Tuning a helical minibinder against a HicB-like antitoxin

The starting design is a minibinder of 91 residues that lays its third and fourth helices against the target, a HicB-like antitoxin domain-containing protein from Companilactobacillus. Every structure and binding effect described here is computed, not measured.

Target sequence: MKLIYPIVITQTADKAVPYLVEIPDFNGKTQGTSIFNAIQMARDYINLKVTDLEDNHKPIPDSNYYLPSINKPDIATLIDVDTTKYSKFE

Starting binder sequence: SIEELVRRVREMLRRIREMMKAMGEPEELIRAFEEMERQVNESLDAGDLTPIAGLIYNMRQNLGRRALRRAMVRLNDIYYRLKDAFEAANQ

Binder helix 3 sits near target Val17, Thr33 and Met41. Helix 4 follows the target helix bearing Asp44, Leu48 and Asp52, then reaches a strand at target Lys29. Each step makes mutations in the best binder so far, called the reference, and is judged against it.

The first step is p.Tyr57His/p.Arg66Lys. Binder Tyr57 rests on target Val17, Thr33 and Met41, while binder Arg66 meets target Leu48, Thr51, Tyr86 and Glu90. Predicted binding is improved, and the pair enters the reference. Histidine keeps the tyrosine's neighbours, and lysine retains target Leu48 and a hydrogen bond to Thr51. Smaller side chains may fit more easily, but the contacts do not clearly explain the gain.

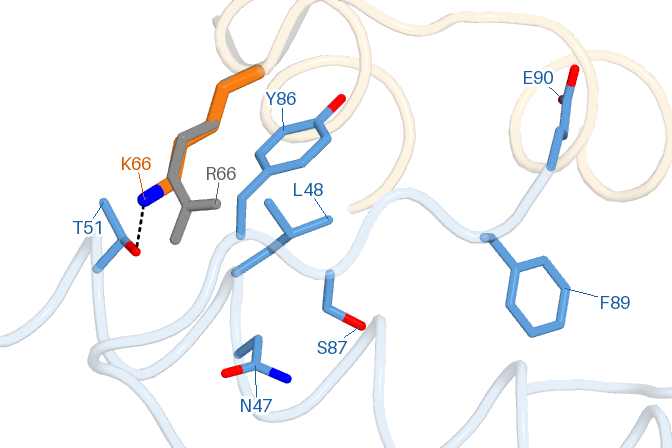
Binder p.Arg66Lys, with the old side chain in gray, the new one in orange, and target residues including Leu48, Thr51 and Tyr86 in blue. These views use one predicted model apiece and draw its polar contacts as dashes; the discussion ignores those that don't recur across predictions.

Next comes p.Asn62Glu/p.Arg69Ile. Binder Asn62, in helix 3, has no lasting target partner, whereas Arg69 in helix 4 forms a salt bridge with target Asp44 and leans on Leu48. The variant scores far below the reference. Isoleucine keeps the leucine contact but cannot pair with the aspartate, and the glutamate finds no partner. Losing the bridge is a plausible cause, perhaps compounded by binder Lys66 releasing target Thr51.

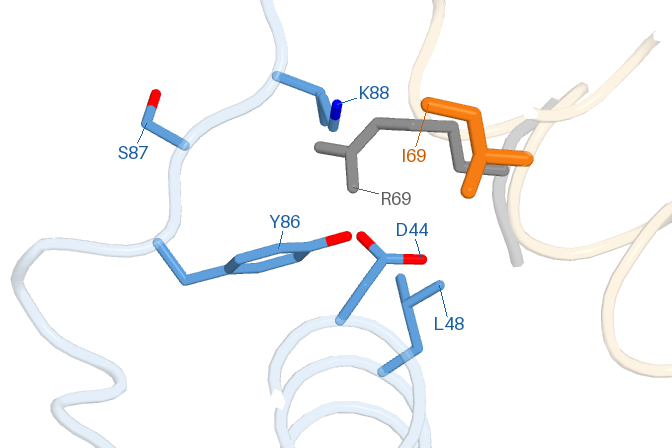
Binder p.Arg69Ile beside target Asp44, Leu48 and Tyr86.

In p.Arg74Tyr/p.Asp77Asn, both mutations fall in helix 4. Binder Arg74 only grazes target Asp52 in this reference, while binder Asp77 hydrogen-bonds to target Tyr45 and pairs with Lys49. The step is predicted to be strongly deleterious. The new tyrosine bonds to target Asp52 and the asparagine still bonds to Tyr45, but the salt bridge to Lys49 disappears. Neutral hydrogen bonds seem a poor substitute for charge here.

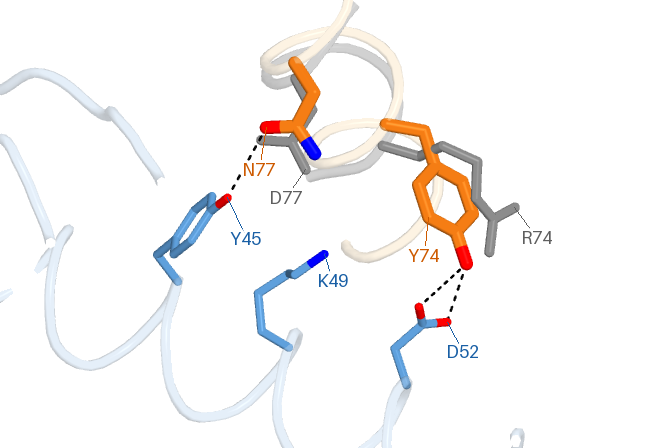
Binder p.Arg74Tyr/p.Asp77Asn with target Tyr45, Lys49 and Asp52.

The step p.Asn62Arg/p.Arg70Lys changes the binder's unengaged Asn62 and its Arg70, which lies across target Leu48 and Thr51 and bridges to Asp52 and Asp55. Predicted binding is essentially unchanged, so the reference stays. Binder Arg62 gains no partner, and lysine preserves the salt bridges, suggesting that either positive side chain can serve at position 70.

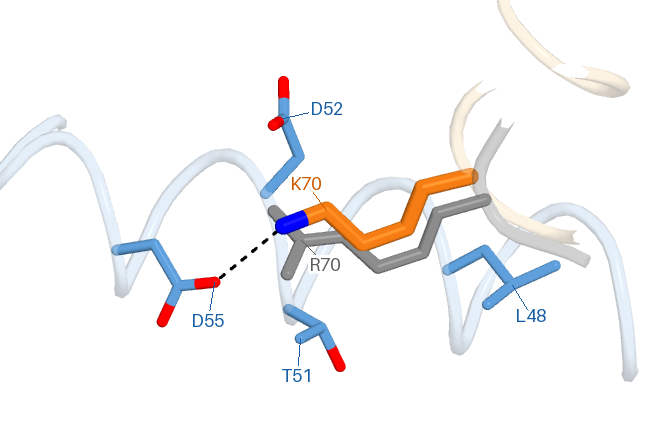
Binder p.Arg70Lys facing target Leu48, Thr51, Asp52 and Asp55.

Then comes p.Ala53Pro/p.Arg81Glu. Binder Ala53, in helix 3, brushes target Asp14 and Gln31, and binder Arg81, in helix 4, makes no persistent contact. This pair outperforms the reference in silico and is carried forward. The proline's backbone hydrogen-bonds to target Gln31, and binder His57 now bonds to that glutamine's backbone. Proline may settle helix 3 against the strand by restricting its motion, though the glutamate could contribute through overall charge without touching the target.

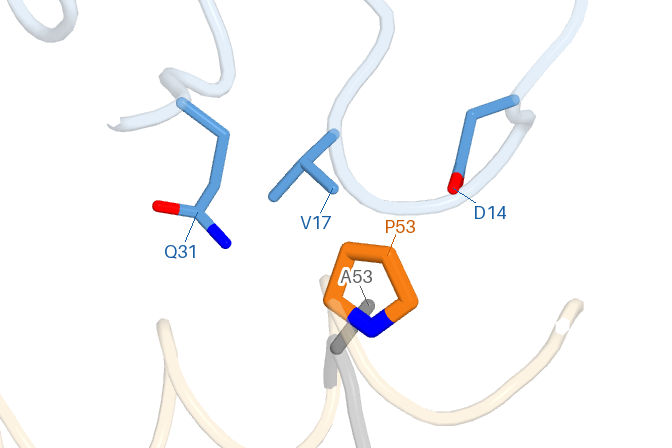
Binder p.Ala53Pro near target Asp14, Val17 and Gln31.

With p.His57Tyr/p.Arg60Gln, both changes are in helix 3. Binder His57 hydrogen-bonds to target Gln31 and Asn37, and binder Arg60 bonds to target Thr30 and the Met41 backbone while bridging to Asp44. The step is predicted to be neutral and is not kept. Tyrosine retains the bond to target Asn37, while glutamine makes only glancing contact. Either the arginine's network matters less than it appears to, or the tyrosine compensates.

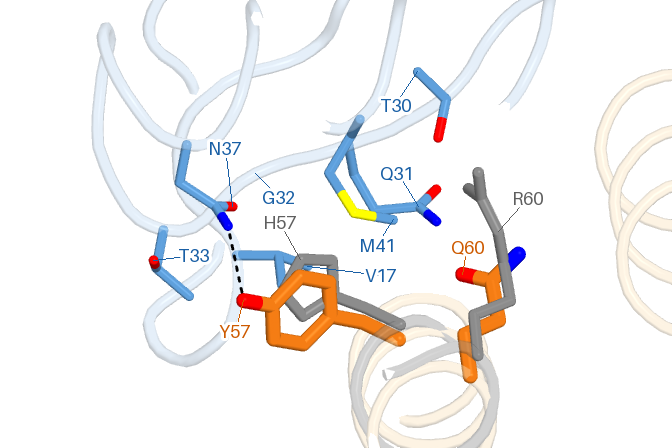
Binder p.His57Tyr/p.Arg60Gln among target Val17, Thr30, Gln31, Asn37 and Met41.

The following step is p.Arg65Asn/p.Tyr80Ile. Arg65, in a binder loop, skims target Phe89 and Glu90. Binder Tyr80, in helix 4, lies against target Leu20 and Lys29 and hydrogen-bonds to Gln31. Predicted binding is reduced. The asparagine is unengaged, isoleucine reaches only target Lys29, and binder Pro53 and His57 also lose their bonds to target Gln31. The tyrosine's reach and hydroxyl probably suit this strand surface better than a short, branched side chain.

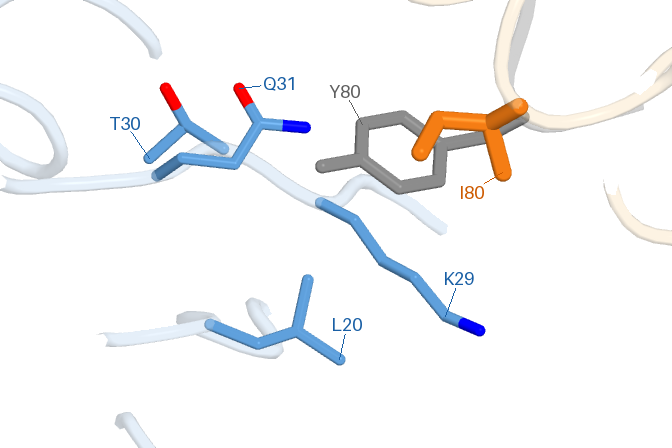
Binder p.Tyr80Ile with target Leu20, Lys29 and Gln31.

In p.Gly64Glu/p.Ala67Glu, acids replace the binder's loop residue Gly64, which lightly touches target Lys88 and Phe89, and its helix 4 residue Ala67, which has no regular partner. The variant scores about level with the reference, which stands. Neither glutamate engages the target, which is likely why they are tolerated.

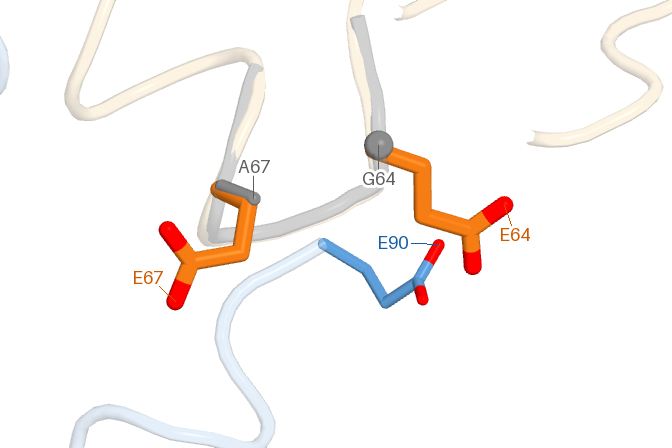
Binder p.Gly64Glu/p.Ala67Glu shown with target Glu90.

The step p.His57Tyr/p.Arg60His returns to the binder histidine beside target Gln31 and Asn37 and the arginine paired with target Asp44. Predicted binding is about the same, and the reference is retained. Tyrosine covers much the same patch, and the new histidine hydrogen-bonds to target Asp44. A salt bridge from binder position 60 appears optional, at least alongside Tyr57.

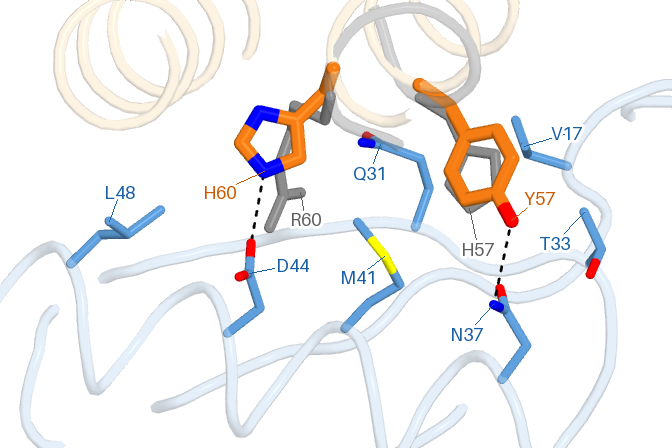
Binder p.His57Tyr/p.Arg60His near target Val17, Gln31, Asn37, Met41 and Asp44.

Next is p.Val73Phe/p.Arg74Gln, in helix 4. Binder Val73 nestles among target Tyr45, Leu48 and Lys49, and binder Arg74 forms a salt bridge with target Asp52 in the current reference. The variant underperforms by a wide margin in silico. Phenylalanine has the same neighbours as valine, glutamine hardly reaches the aspartate, and binder His57 loses hydrogen bonds. The bulky ring may shift the binder, the missing charge may be costly, or both.

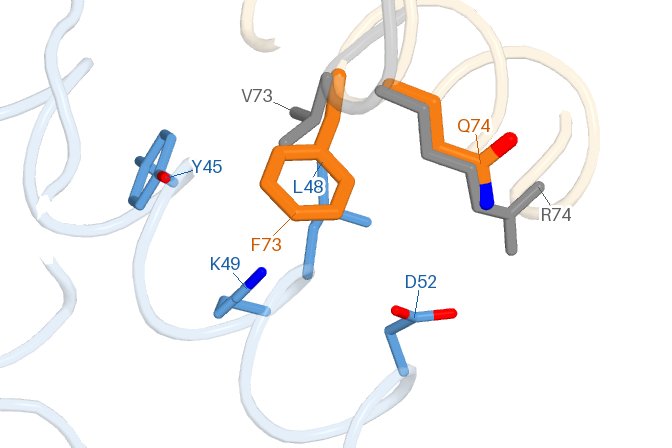
Binder p.Val73Phe/p.Arg74Gln against target Tyr45, Leu48, Lys49 and Asp52.

With p.Arg60Pro/p.Arg70Gly, the binder exchanges one arginine paired with target Asp44 and another paired with target Asp52 and Asp55. Predicted binding is sharply reduced. Proline makes no lasting contact, and glycine merely grazes target Leu48. Since other replacements at binder position 60 are tolerated, the likelier causes are the lost charge at 70 and damage to the helices, which an internal proline can kink and a glycine can loosen.

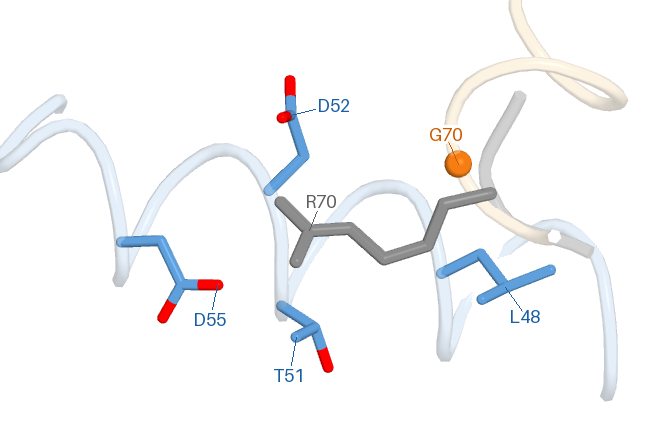
Binder p.Arg70Gly opposite target Leu48, Thr51, Asp52 and Asp55.

The step p.Asp77Pro/p.Asp84Glu alters acids in helix 4. Binder Asp77 engages target Tyr45 and Lys49, and binder Asp84 pairs with target Lys29. The result scores far below the reference. Glutamate keeps its salt bridge, but proline gives up the aspartate's contacts and lacks the backbone amide hydrogen that a helix relies on. Position 77 is therefore the stronger suspect.

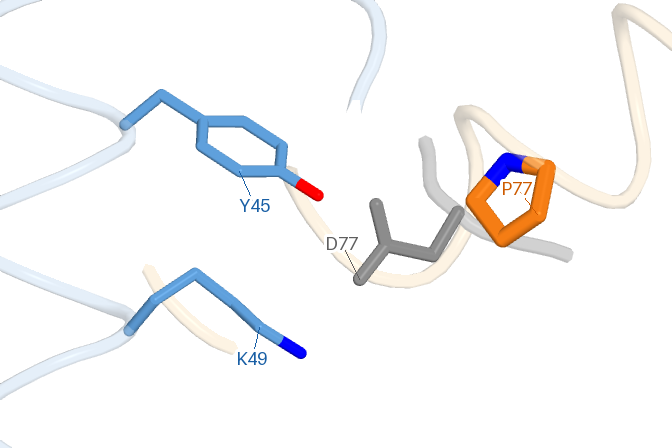
Binder p.Asp77Pro beside target Tyr45 and Lys49.

In p.Asn76His/p.Asp84Glu, both binder sites face target Lys29: the asparagine hydrogen-bonds to its backbone, and the aspartate pairs with its charge. This combination is predicted to be deleterious. The salt bridge again survives, but histidine trades the backbone bond for contact with target Thr30, and binder Pro53 and His57 lose their bonds to target Gln31. A rigid ring may be unable to meet the strand as an amide does, although a cost from the glutamate cannot be excluded.

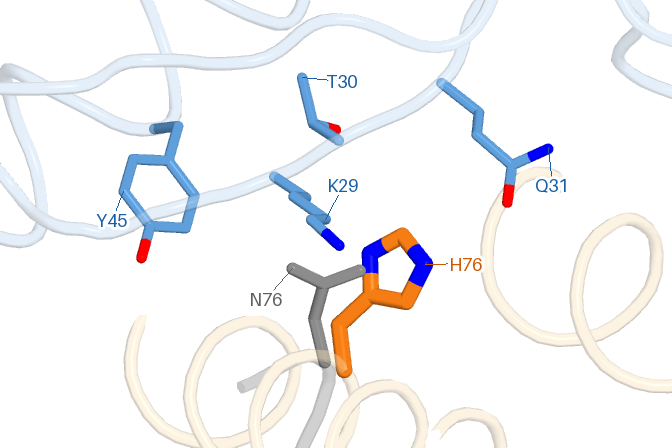
Binder p.Asn76His with target Lys29, Thr30, Gln31 and Tyr45.

Then comes p.Lys66Arg/p.Arg69Glu. Binder Lys66 touches target Leu48, Thr51, Tyr86, Phe89 and Glu90, while binder Arg69 bridges to target Asp44 and bonds to Tyr86. The variant underperforms in silico. The new arginine keeps the bond to target Thr51, but glutamate retains only the Leu48 contact. An acid facing target Asp44 is probably unfavorable, though the contacts do not explain why this step costs less than the one with isoleucine here.

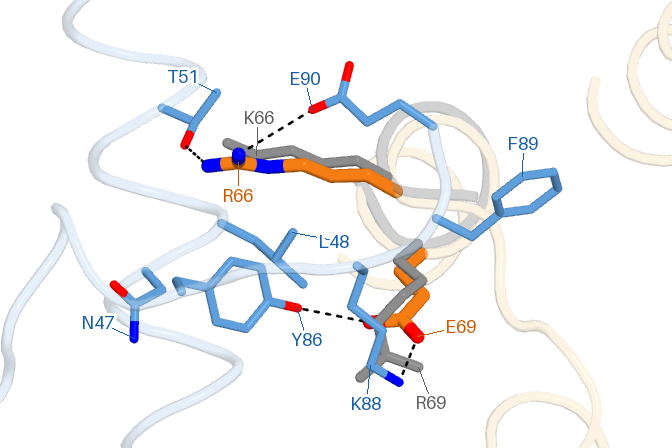
Binder p.Lys66Arg/p.Arg69Glu among target Leu48, Thr51, Tyr86, Lys88 and Glu90.

The step p.Pro53Gly/p.Arg60Phe replaces the binder proline bonded to target Gln31 and the arginine spanning target Thr30, Met41 and Asp44. It is predicted to be neutral, leaving the reference in place. Glycine loses the backbone bond, while phenylalanine lies against target Met41, Asp44 and Leu48. New nonpolar contact may offset the polar interactions given up.

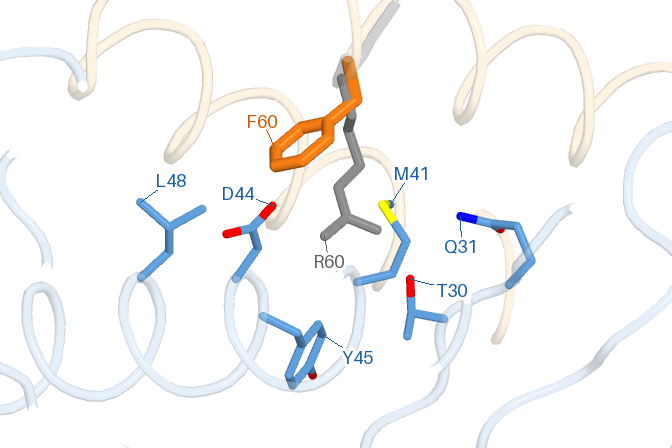
Binder p.Arg60Phe near target Thr30, Met41, Asp44 and Leu48.

In p.Lys66Arg/p.Asn76Gln, the binder lysine bonded to target Thr51 and the asparagine bonded to the backbone of target Lys29 both grow longer. Predicted binding is effectively unchanged, and the pair is not adopted. Arginine keeps the threonine bond but loses contact with the target's terminal loop. Glutamine preserves the backbone bond and adds others to target Thr30 and Gln31. An amide of either length seems acceptable, and extra hydrogen bonds need not bring a net gain.

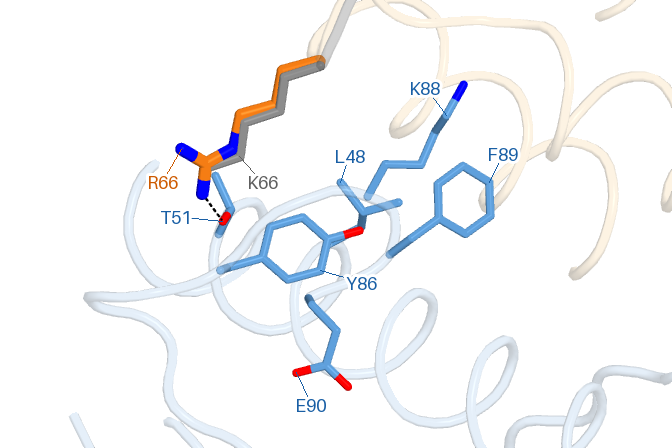
Binder p.Lys66Arg with target Leu48, Thr51, Tyr86 and Phe89.

The best design overall carries p.Ala53Pro/p.Tyr57His/p.Arg66Lys/p.Arg81Glu. It far outperforms the starting design in silico, and its interface is modelled with confidence. Its mutations arrive in pairs, so none can take individual credit.

Final binder sequence: SIEELVRRVREMLRRIREMMKAMGEPEELIRAFEEMERQVNESLDAGDLTPIPGLIHNMRQNLGRKALRRAMVRLNDIYYELKDAFEAANQ

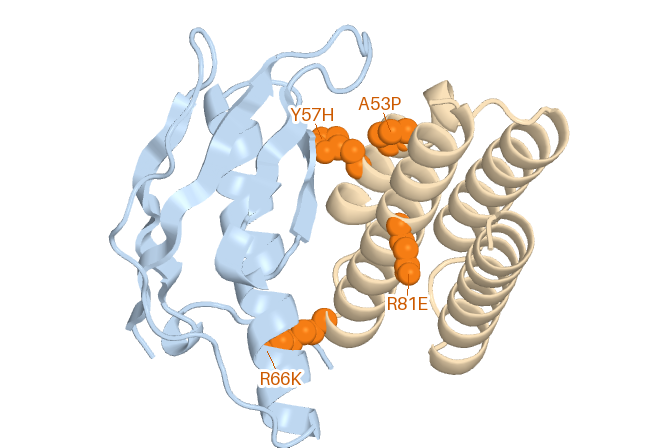
The final complex, with the target in pale blue, the binder in pale orange, and the side chains changed by p.Ala53Pro/p.Tyr57His/p.Arg66Lys/p.Arg81Glu as orange spheres.

Against this target, the predictions favor a helix 4 with complementary charges. That means binder Arg69 for target Asp44, arginine or lysine at 70 for target Asp52 and Asp55, binder Asp77 for target Tyr45 and Lys49, and probably binder Arg74 for target Asp52. Among these, a compact nonpolar residue such as valine appears to suit position 73. Along the target's strands, the favored binder has an amide at 76, tyrosine at 80 and aspartate at 84.

Elsewhere, the predictions favor binder Pro53 with Glu81 and His57 with Lys66, but leave more freedom: positions 53, 57, 60 and 66 all accept alternatives in some pairing, and the peripheral positions 64 and 67 accept glutamate. They argue against removing or reversing the target-facing charges of helix 4, placing rings at 73 or 76, shortening the side chain at 80, and putting proline or glycine inside the contacting helices.